Researcher: The target is a YncE family protein from Gammaproteobacteria, possibly one domain of it. The binder is an antibody Fv.
Target sequence: SPDETLLYATSFEANALSVINVATGEIIQSITTGAHPDSFILSRDGTKAWVMNRTSNSVSAIDLVAYQHVADIPLEKYDGTGT
Starting binder, heavy (H:) and light (L:) chains: VH: QVQLQESGPGLVKPSETLSLTCTVSGGSVSSILYLWGWIRQPPGKGLEWIGSILYGGRTLYNPSLKSRVTISVDTSKNQFSLKMNSMTAADTAVYYCAREDRVPIDGNPNNGTLAVDYWGQGTLVTVSS VL: QSALTQPPSVSGAPGQRVAISCTGSSANTGGSLVVHWYQQLPRTAPKLLIYGNTDRPSGVPDRFSGSQSGTSASLVITGLQPEDEADYFCQSWDPINYALVFGTGTKVTVL

In silico complex, binder last:
């Protein structure tokens, strides 16, 4: 997160990315993802996240300014070669 | 209850820089929950978003204005500000400062969007020789 | 940049129903248009009237309602009152370009 104020964590069973206030440990917002998110990356400026969803085999594009689930991008599944 | 108040000159000469300040009371400009923005309205016309600033100093700008706009925060005075270079007659407008809040889409608390929940009174800025 | 189009004006007699459309371009993403509505009484600042297509802030009468279908949203005023005469703006958030986008505005006239 920018400036250590926020922490982002996937919630595998809840199909969500959570935004956490580091100082209080409280969840500020959860953002809906595809099924069973397990990892994510952030854009360089911290305004976007791309969340890998294991069960739906997709990537959720997340807007970290408004905390919006923008889209799900399906992935083609091949052993180590597709994507 | 949050209140926003614009201050700055009402008259600006062509080619000069507009400088406006918004004083926030009843809340903090450094809150991680909100964005702080500027919106303008030419007389008798519609609303145009100028830009917004997030906690940590990141800014978002209207692409048509980006080259001449700077938004900043002064946490010690609980204020945020607008600078706009190279003013022309087309920039004559009422300028509003604004608080922007994340609100649910279709009642879903896990999917947000941005709305303006508080507006300043607005200040008329006239660009004239 | 996405544009939000509204009719320039609508009118109704007291007690009637008026509707204001807000139409986005195909550049709106997330599948459905999400808008907020603002009321601007003469010579005043805008005020948030409806958010998230349908939700009313505290203090907004239930005669104001919002709905959405596809790339279009609508604000409906039932039981039109003389004090409802104002300009109304829709606004969306563009989550791709990170911009607030306002509609063209609609003047409501009470006959």
């Amino acid at each position: 997160s920018p400036d250590e104020t926020l922490l982002y964590a996937t919630s595998f069973e809840a199909n969500a990315l959570s935004v956490i206030n580091v100082a209080t440990g409280e969840i500020i917002q959860s953002i809906t993802t595809g099924a069973h998110p397990d990892s994510f990356i952030l854009s360089r400026d911290g305004t976007k996240a791309w969340v890998m969803n294991r069960t739906s085999n997709s990537v959720s594009a997340i807007d970290l300014v408004a905390y919006q689930h923008v889209a799900d991008i399906p992935l083609e599944k091949y052993d180590g070669t597709g994507t | 209850q949050v209140q926003l108040q614009e201050s700055g000159p009402g008259l600006v000469k062509p080619s000069e820089t507009l400088s406006l300040t918004c004083t926030v009371s009843g809340g903090s400009v450094s809150s991680i929950l909100y964005l702080w923005g500027w919106i303008r309205q030419p007389p008798g016309k519609g609303l145009e978003w100028i830009g917004s600033i997030l906690y940590g100093g990141r800014t978002l700008y209207n692409p048509s204005l980006k080259s001449r706009v700077t938004i900043s925060v002064d946490t010690s005075k609980n204020q945020f500000s607008l600078k706009m270079n190279s003013m022309t007659a087309a920039d004559t407008a009422v300028y509003y400062c604004a608080r922007e809040d994340r609100v649910p889409i279709d009642g879903n608390p896990n999917n947000g969007t941005l709305a303006v929940d508080y507006w300043g009174q607005g200040t008329l800025v006239t660009v004239s020789s | 940049q996405s544009a939000l189009t509204q009719p320039p004006s609508v009118s109704g007699a007291p007690g009637q129903r008026v509707a204001i459309s807000c139409t986005g371009s195909s550049a709106n993403t997330g599948g459905s248009l999400v808008v907020h509505w603002y009321q601007q009484l003469p010579r005043t600042a805008p005020k948030l009237l409806i958010y998230g297509n349908t939700d009313r802030p505290s203090g907004v009468p239930d005669r104001f309602s919002g709905s959405q279908s596809g790339t279009s949203a609508s604000l409906v005023i039932t039981g039109l009152q003389p004090e409802d005469e104002a300009d109304y703006f829709c606004q969306s958030w563009d989550p791709i370009n990170y911009a607030l986008v306002f509609g063209t505005g609609t003047k409501v006239t009470v006959l």

Modeller: Structures and outcomes here are computed, not measured: each effect comes from comparing how a prediction model rates the interfaces. Numbering runs sequentially along each chain.

Researcher: The first round makes H:Tyr55His in CDR-H2 plus H:Gly112Arg in CDR-H3. What happens?

Modeller: The pair is predicted to improve binding, so it becomes the template. H:Tyr55 rests on target Leu6, while H:His55 rests on target Thr5 instead. At 112 the backbone hydrogen bonds to target Tyr67 and Gln68 stay, and the new arginine side chain adds one to target Gln29. A likely reason is that a long polar side chain can reach polar Gln29, where glycine has none to offer. The two mutations aren't tested apart.

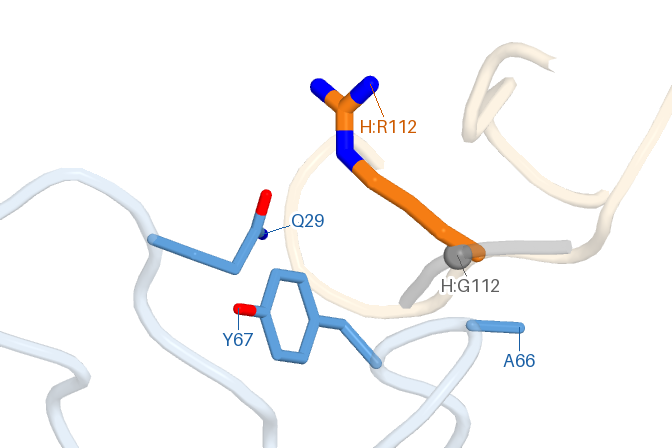
H:Gly112Arg near target Gln29, Ala66 and Tyr67, with the old side chain gray, the new one orange and the target's residues blue. Throughout, dashed lines are the polar contacts of just the one model drawn; some don't hold up in repeat predictions, and the text doesn't count them.

Researcher: Next, H:Arg102Lys and H:Thr113Val, both in CDR-H3?

Modeller: Predicted affinity decreases, and the template stays as it is. H:Arg102 uses its side chain to hydrogen-bond the backbone of target Val65 while lying against target Ala66 and Tyr67. Lysine keeps those two neighbours but loses the hydrogen bond, so positive charge alone may not replace arginine here. H:Thr113 only grazes target Ala66 and Gln68, and so does valine. H:Arg112 also loses its backbone bond to target Gln68, so the blame can't be pinned on one residue.

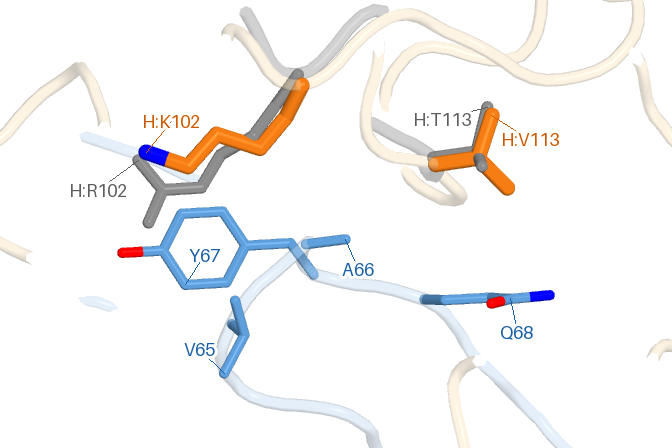
H:Arg102Lys and H:Thr113Val near target Val65, Ala66, Tyr67 and Gln68.

Researcher: Now the light chain: L:Asn28Leu plus L:Thr29Asn in CDR-L1, and L:Pro95His in CDR-L3?

Modeller: Binding is predicted to stay about the same, so the template is kept. L:Asn29 gains hydrogen bonds to target Gln68 and to the backbone of target His69, neither of which threonine makes. Against that, L:His95 keeps target Asp63 and Val70 but gives up Gln68, and L:Tyr98 loses its hydrogen bonds to target Thr47 and Lys48. These gains and losses may cancel. Position 28 has no steady contact either way.

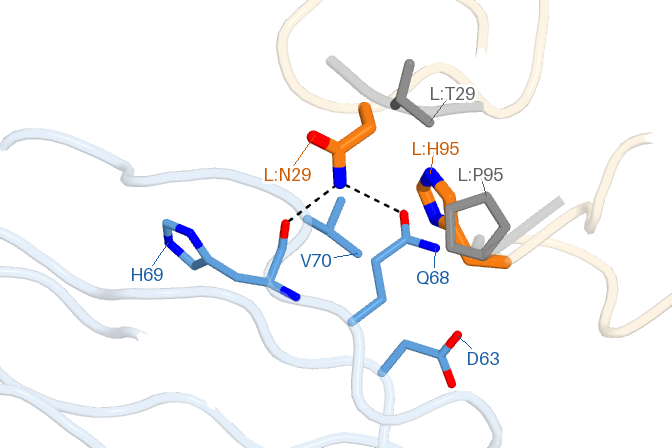
L:Pro95His and L:Thr29Asn near target Asp63, Gln68, His69 and Val70.

Researcher: This round combines H:Leu60Ile in CDR-H2 with H:Arg102Leu and H:Leu114Phe in CDR-H3. What is its effect?

Modeller: It is predicted to impair binding severely, and the template holds. The model no longer places the binder reliably, so the new contacts can't be read. In the template, H:Arg102 holds the backbone of target Val65, and leucine's nonpolar side chain can't make that hydrogen bond, which may contribute. H:Leu60 and H:Leu114 have only marginal contact with target Val65 and Ala66, respectively, but their share remains unknown.

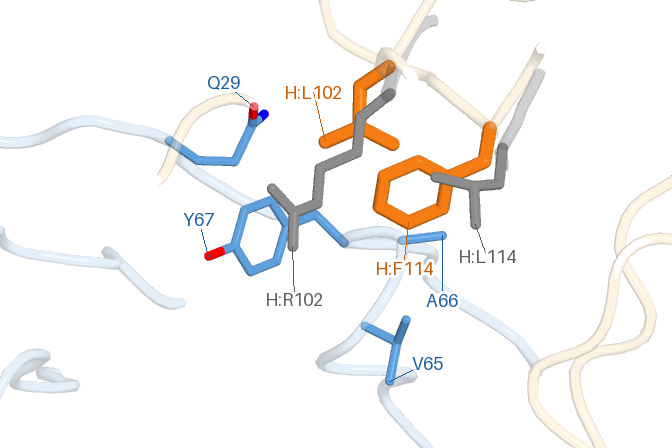
H:Arg102Leu and H:Leu114Phe, laid onto the earlier design's pose, near target Gln29, Val65, Ala66 and Tyr67.

Researcher: What about H:Asn110Tyr with H:Leu114Ile, both in CDR-H3?

Modeller: Predicted affinity barely moves, and the template is unchanged. H:Tyr110 does what asparagine does: it leans on target Ser30 and shares a backbone-to-backbone hydrogen bond with target Thr32. Since that bond doesn't involve the side chain, the swap may matter little. H:Ile114 sits more firmly than leucine, against target Val65 and Ala66, yet with no clear predicted benefit.

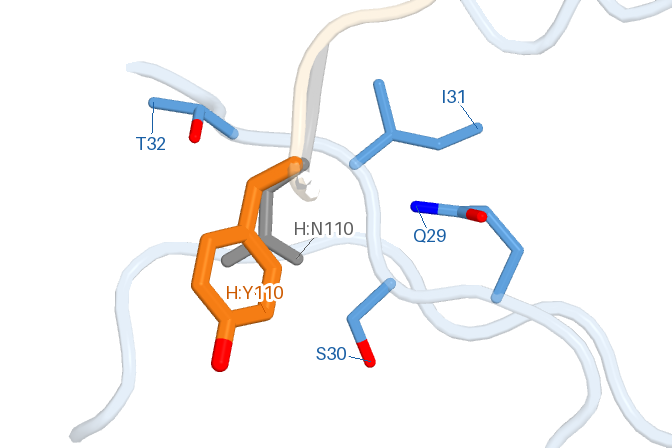
H:Asn110Tyr near target Gln29, Ser30, Ile31 and Thr32.

Researcher: And H:Arg58Asn in CDR-H2 together with H:Asn111Arg in CDR-H3?

Modeller: This pair is predicted to impair binding, so the template remains. H:Arg58 forms a salt bridge with target Asp45 and lies along target Thr47. Asparagine keeps a hydrogen bond to Asp45's backbone but, being uncharged, can't form the salt bridge. H:Asn111 hydrogen-bonds the backbone of target His69, and arginine loses that contact. Neighbouring H:Ile105 and H:Asn110 also lose theirs, so the damage reaches beyond the mutated residues.

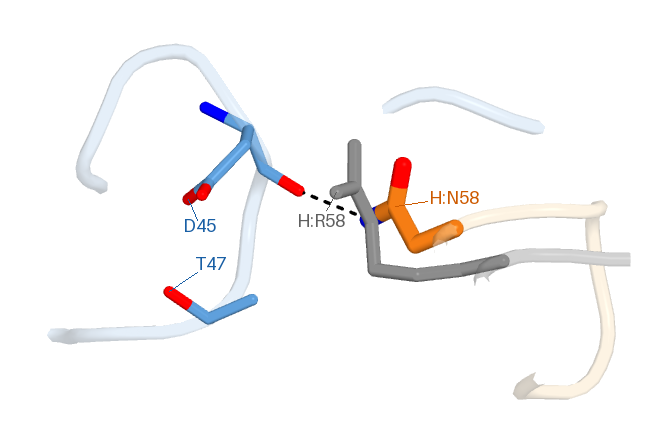
H:Arg58Asn near target Asp45 and Thr47.

Researcher: The next round has H:His55Tyr and H:Gly56Pro in CDR-H2, plus L:Thr29Lys in CDR-L1?

Modeller: Little change is predicted, and the template carries on. H:His55 touches target Thr5, whereas tyrosine finds no steady partner. H:Pro56 settles against target Asp3, which glycine only brushes. H:Leu54 loses target Val65, and L:Lys29, like threonine, contacts nothing steadily. The new proline contact may offset the losses, though the combination can't show that.

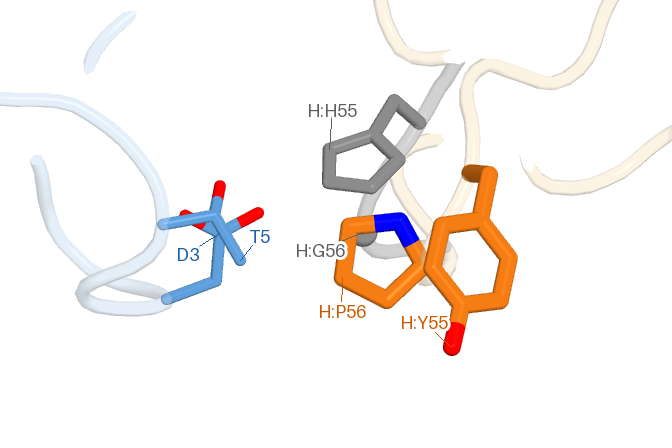
H:His55Tyr and H:Gly56Pro near target Asp3 and Thr5.

Researcher: Then H:Arg102Ile and H:Ile105Arg in CDR-H3, with L:Trp93Phe in CDR-L3?

Modeller: Predicted affinity decreases sharply, and the template stays. Again the model finds no dependable placement, so only the old contacts can guide us. H:Arg102 bonds to target Val65's backbone, H:Ile105 covers target Gln68, and L:Trp93 hydrogen-bonds target Asp63 while resting on Val65 and Ala66. Isoleucine and phenylalanine can't make the side-chain hydrogen bonds of the residues they replace, which may be part of the problem. All three mutations remain suspects.

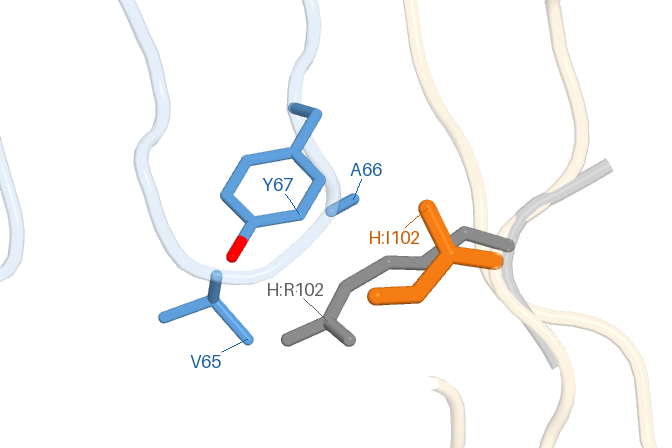
H:Arg102Ile, laid onto the earlier design's pose, near target Val65, Ala66 and Tyr67.

Researcher: How does H:Asn108Asp in CDR-H3 fare with L:Tyr98Arg in CDR-L3?

Modeller: Binding is predicted to be roughly unchanged, and the template is retained. L:Tyr98 hydrogen-bonds target Thr47 and Lys48 and also lies against Val65. L:Arg98 keeps a bond to Thr47 and adds a salt bridge with target Asp45, but its positive charge ends up near that of Lys48. Attraction and repulsion may roughly balance. Position 108 makes only slight contact with target Thr32 before and after.

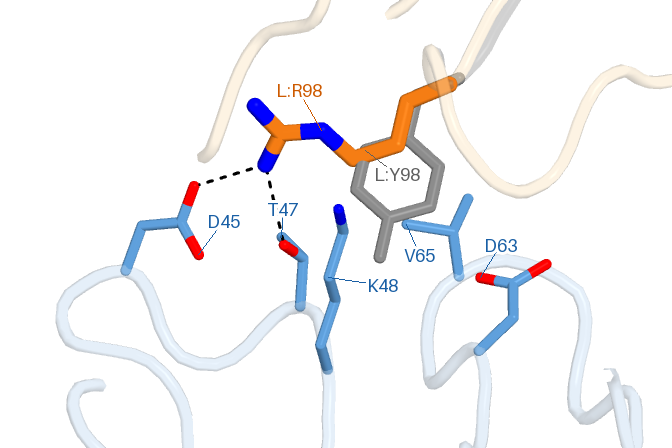
L:Tyr98Arg near target Asp45, Thr47, Lys48, Asp63 and Val65.

Researcher: What does H:Ile32Ala in CDR-H1 do alongside H:Asn111Arg in CDR-H3?

Modeller: The two are predicted to impair binding badly, and the template stands. H:Ile32 sits snugly against target Asn21 and Ile28, while alanine hardly reaches them, probably because it is so much smaller. H:Arg111 again loses asparagine's hydrogen bond to target His69, and H:Ile105 and H:Asn110 lose contacts too. How the harm divides between the two mutations is unclear.

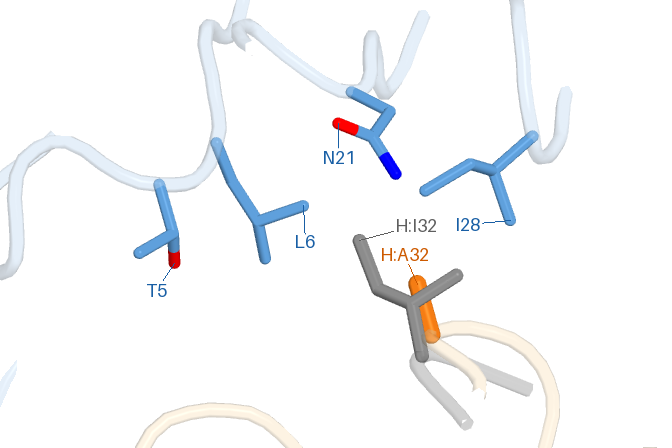
H:Ile32Ala near target Thr5, Leu6, Asn21 and Ile28.

Researcher: Next come H:Leu54Ile in CDR-H2 and L:Trp93Lys plus L:Ile96Leu in CDR-L3?

Modeller: Predicted affinity decreases, leaving the template in place. L:Lys93 gains a salt bridge with target Asp63 and a hydrogen bond to Gln68, but gives up tryptophan's contact with Val65. L:Leu96 gains contact with target Lys48 and Val70. Meanwhile H:Ile54 loses target Val65, and L:Pro95 lets go of Asp63 and Gln68. The new charge pair may not repay the lost packing, though no single mutation is isolated.

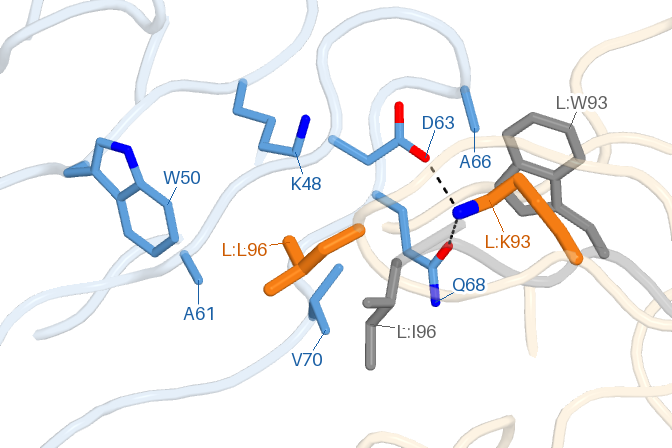
L:Trp93Lys and L:Ile96Leu near target Lys48, Trp50, Ala61, Asp63, Ala66, Gln68 and Val70.

Researcher: And H:Ile32Tyr in CDR-H1 with H:Pro109His and H:Thr113Val in CDR-H3?

Modeller: The trio is predicted to impair binding, and the template persists. H:Tyr32 still meets target Ile28 but loses Asn21, so this bulkier, aromatic side chain may suit the spot less well than isoleucine. H:His109 preserves the backbone hydrogen bond to target Gln29, and H:Val113 gains contact with Gln68. H:His55 and H:Arg112 each lose a contact, so the cause stays shared.

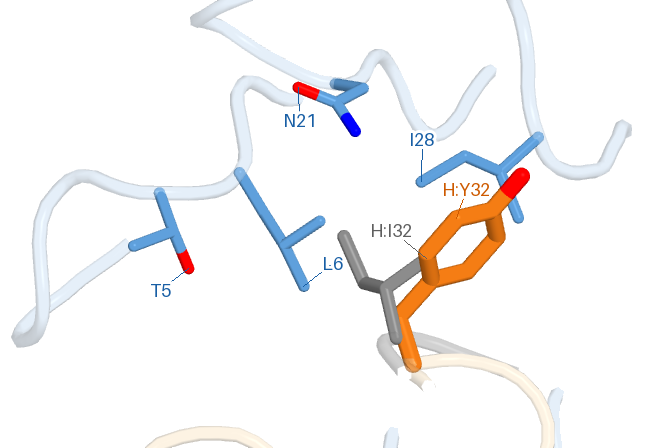
H:Ile32Tyr near target Thr5, Leu6, Asn21 and Ile28.

Researcher: Does L:Asn28Tyr with L:Gly30Lys, both in CDR-L1, change anything?

Modeller: Hardly: predicted affinity is about the same, and the template stays put. L:Tyr28 finds no steady partner on the target, just like asparagine. L:Gly30 lightly touches target Val70, and lysine loses even that. With so little contact at stake, a small effect is unsurprising.

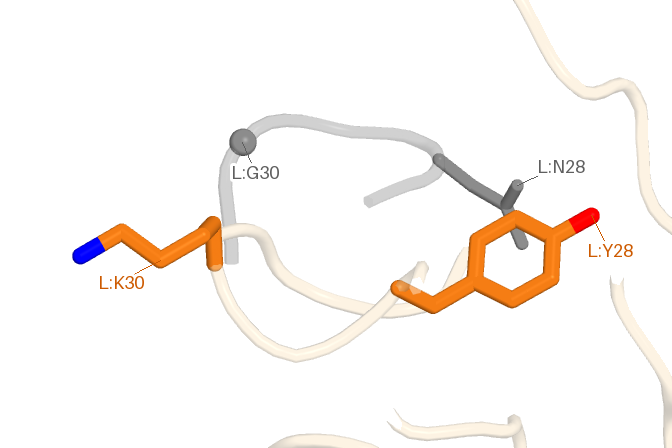
L:Gly30Lys and L:Asn28Tyr, with the old binder laid onto the new pose and no target residue close enough to be drawn.

Researcher: Back in CDR-H2, what about H:Gly56Ser and H:Leu60Gln?

Modeller: No real change in binding is predicted, and the template is kept. H:Ser56 loses glycine's faint touch on target Asp3. H:Gln60 makes light contact with target Thr47 and Val65, where leucine skims only Val65. H:His55 loses target Thr5 while H:Leu114 gains Ala66. Both mutated positions appear to sit at the margin, which may explain the tolerance.

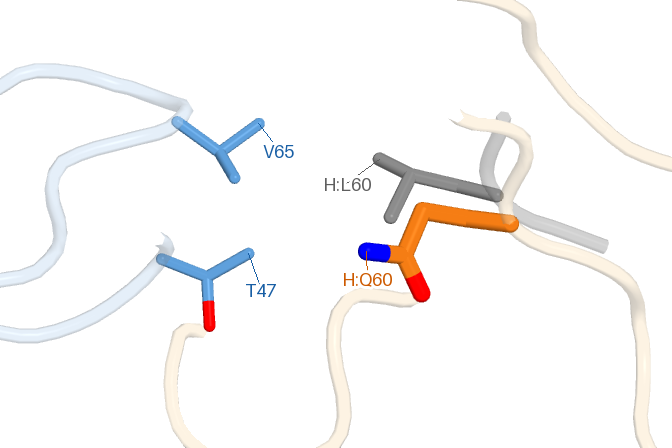
H:Leu60Gln near target Thr47 and Val65.

Researcher: This round takes H:Leu54Met in CDR-H2, H:Ile105Thr in CDR-H3 and L:Pro95Leu in CDR-L3. Where does it land?

Modeller: It is predicted to impair binding, so the template is untouched. H:Met54 still covers target Val65, and L:Leu95 keeps target Asp63, Gln68 and Val70. The visible loss is at 105, where isoleucine lies against Gln68 and threonine has no steady contact. Threonine's smaller, more polar side chain may be the weak point, but the round doesn't isolate it.

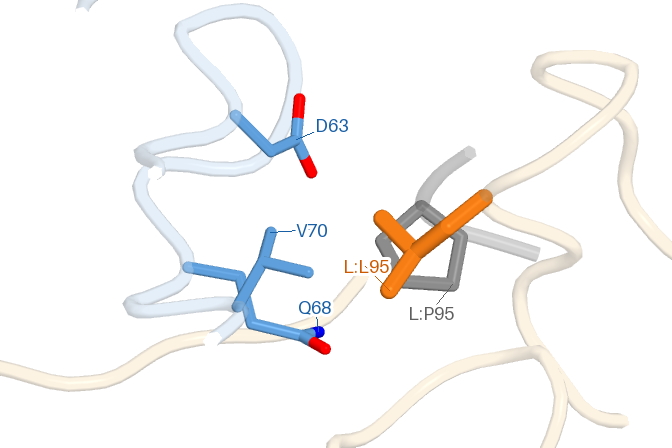
L:Pro95Leu near target Asp63, Gln68 and Val70.

Researcher: And H:Arg58Lys in CDR-H2 with H:Asn110Gly and H:Arg112Lys in CDR-H3?

Modeller: Predicted affinity increases, and this becomes the new template. H:Lys58 keeps the salt bridge with target Asp45 but drops arginine's hydrogen bond to its backbone. H:Gly110 loses the side-chain contact with target Ser30 yet holds Thr32 through its backbone. H:Lys112 retains every contact arginine makes, including the one to target Gln29. The contacts don't explain the gain, and credit can't be divided among the three.

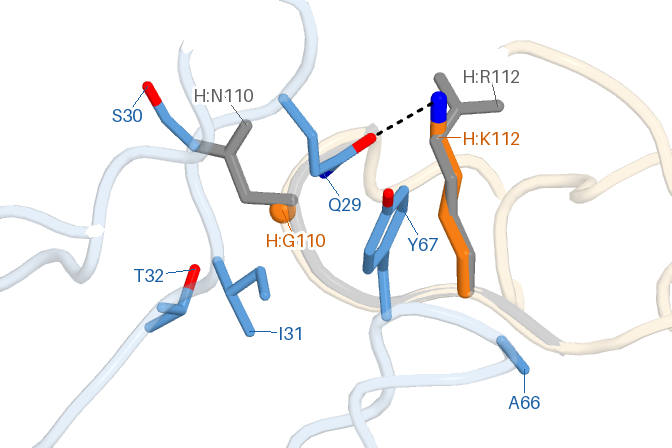
H:Arg112Lys and H:Asn110Gly near target Gln29, Ser30, Ile31, Thr32, Ala66 and Tyr67.

Researcher: So which design is best overall?

Modeller: That last template, which carries H:Tyr55His, H:Arg58Lys, H:Asn110Gly and H:Gly112Lys relative to the start. Its predicted binding is far better than the starting design's, with moderate confidence in the modelled interface.
Final design: VH: QVQLQESGPGLVKPSETLSLTCTVSGGSVSSILYLWGWIRQPPGKGLEWIGSILHGGKTLYNPSLKSRVTISVDTSKNQFSLKMNSMTAADTAVYYCAREDRVPIDGNPGNKTLAVDYWGQGTLVTVSS VL: QSALTQPPSVSGAPGQRVAISCTGSSANTGGSLVVHWYQQLPRTAPKLLIYGNTDRPSGVPDRFSGSQSGTSASLVITGLQPEDEADYFCQSWDPINYALVFGTGTKVTVL

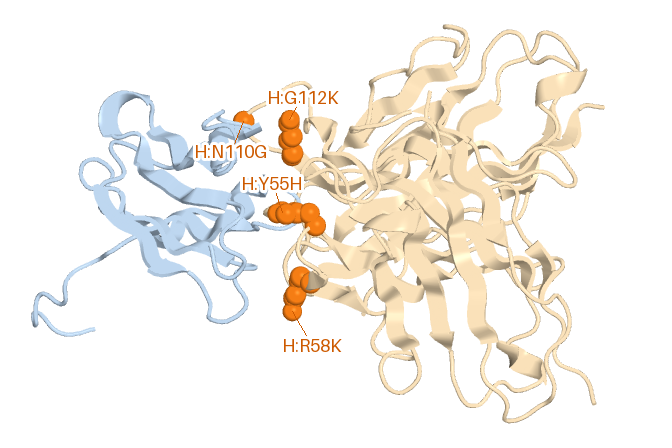
The whole final complex, with the target pale blue, the binder pale orange and the side chains that differ from the start shown as orange spheres.

Researcher: What does this target want from a binder?

Modeller: The predictions favor a CDR-H3 that runs along target residues 29 to 32 and 65 to 69, supported by the other loops.

At H:102, keep arginine: lysine, leucine and isoleucine all appear in weaker rounds. H:Ile32 and H:Ile105 look best as medium-sized nonpolar residues, since alanine or tyrosine at 32, and arginine or threonine at 105, accompany losses. H:Asn111 is worth keeping, as arginine there coincides with two declines. H:58 seems to need a positive charge facing target Asp45, and H:112 favors a long, positively charged side chain reaching target Gln29.

On the light chain, L:Trp93 is best left alone, because phenylalanine and lysine both occur in weaker combinations. L:Tyr98 tolerates arginine, and L:Pro95 tolerates histidine, at least in the combinations tried. H:110 is flexible, probably because its backbone makes the lasting contact. CDR-L1 changes and edits at H:56 bring no clear predicted gain.

Above all, avoid trading the central contacts for new charges or smaller side chains. Most of these mutations were tested together, so each lesson about a single position remains tentative.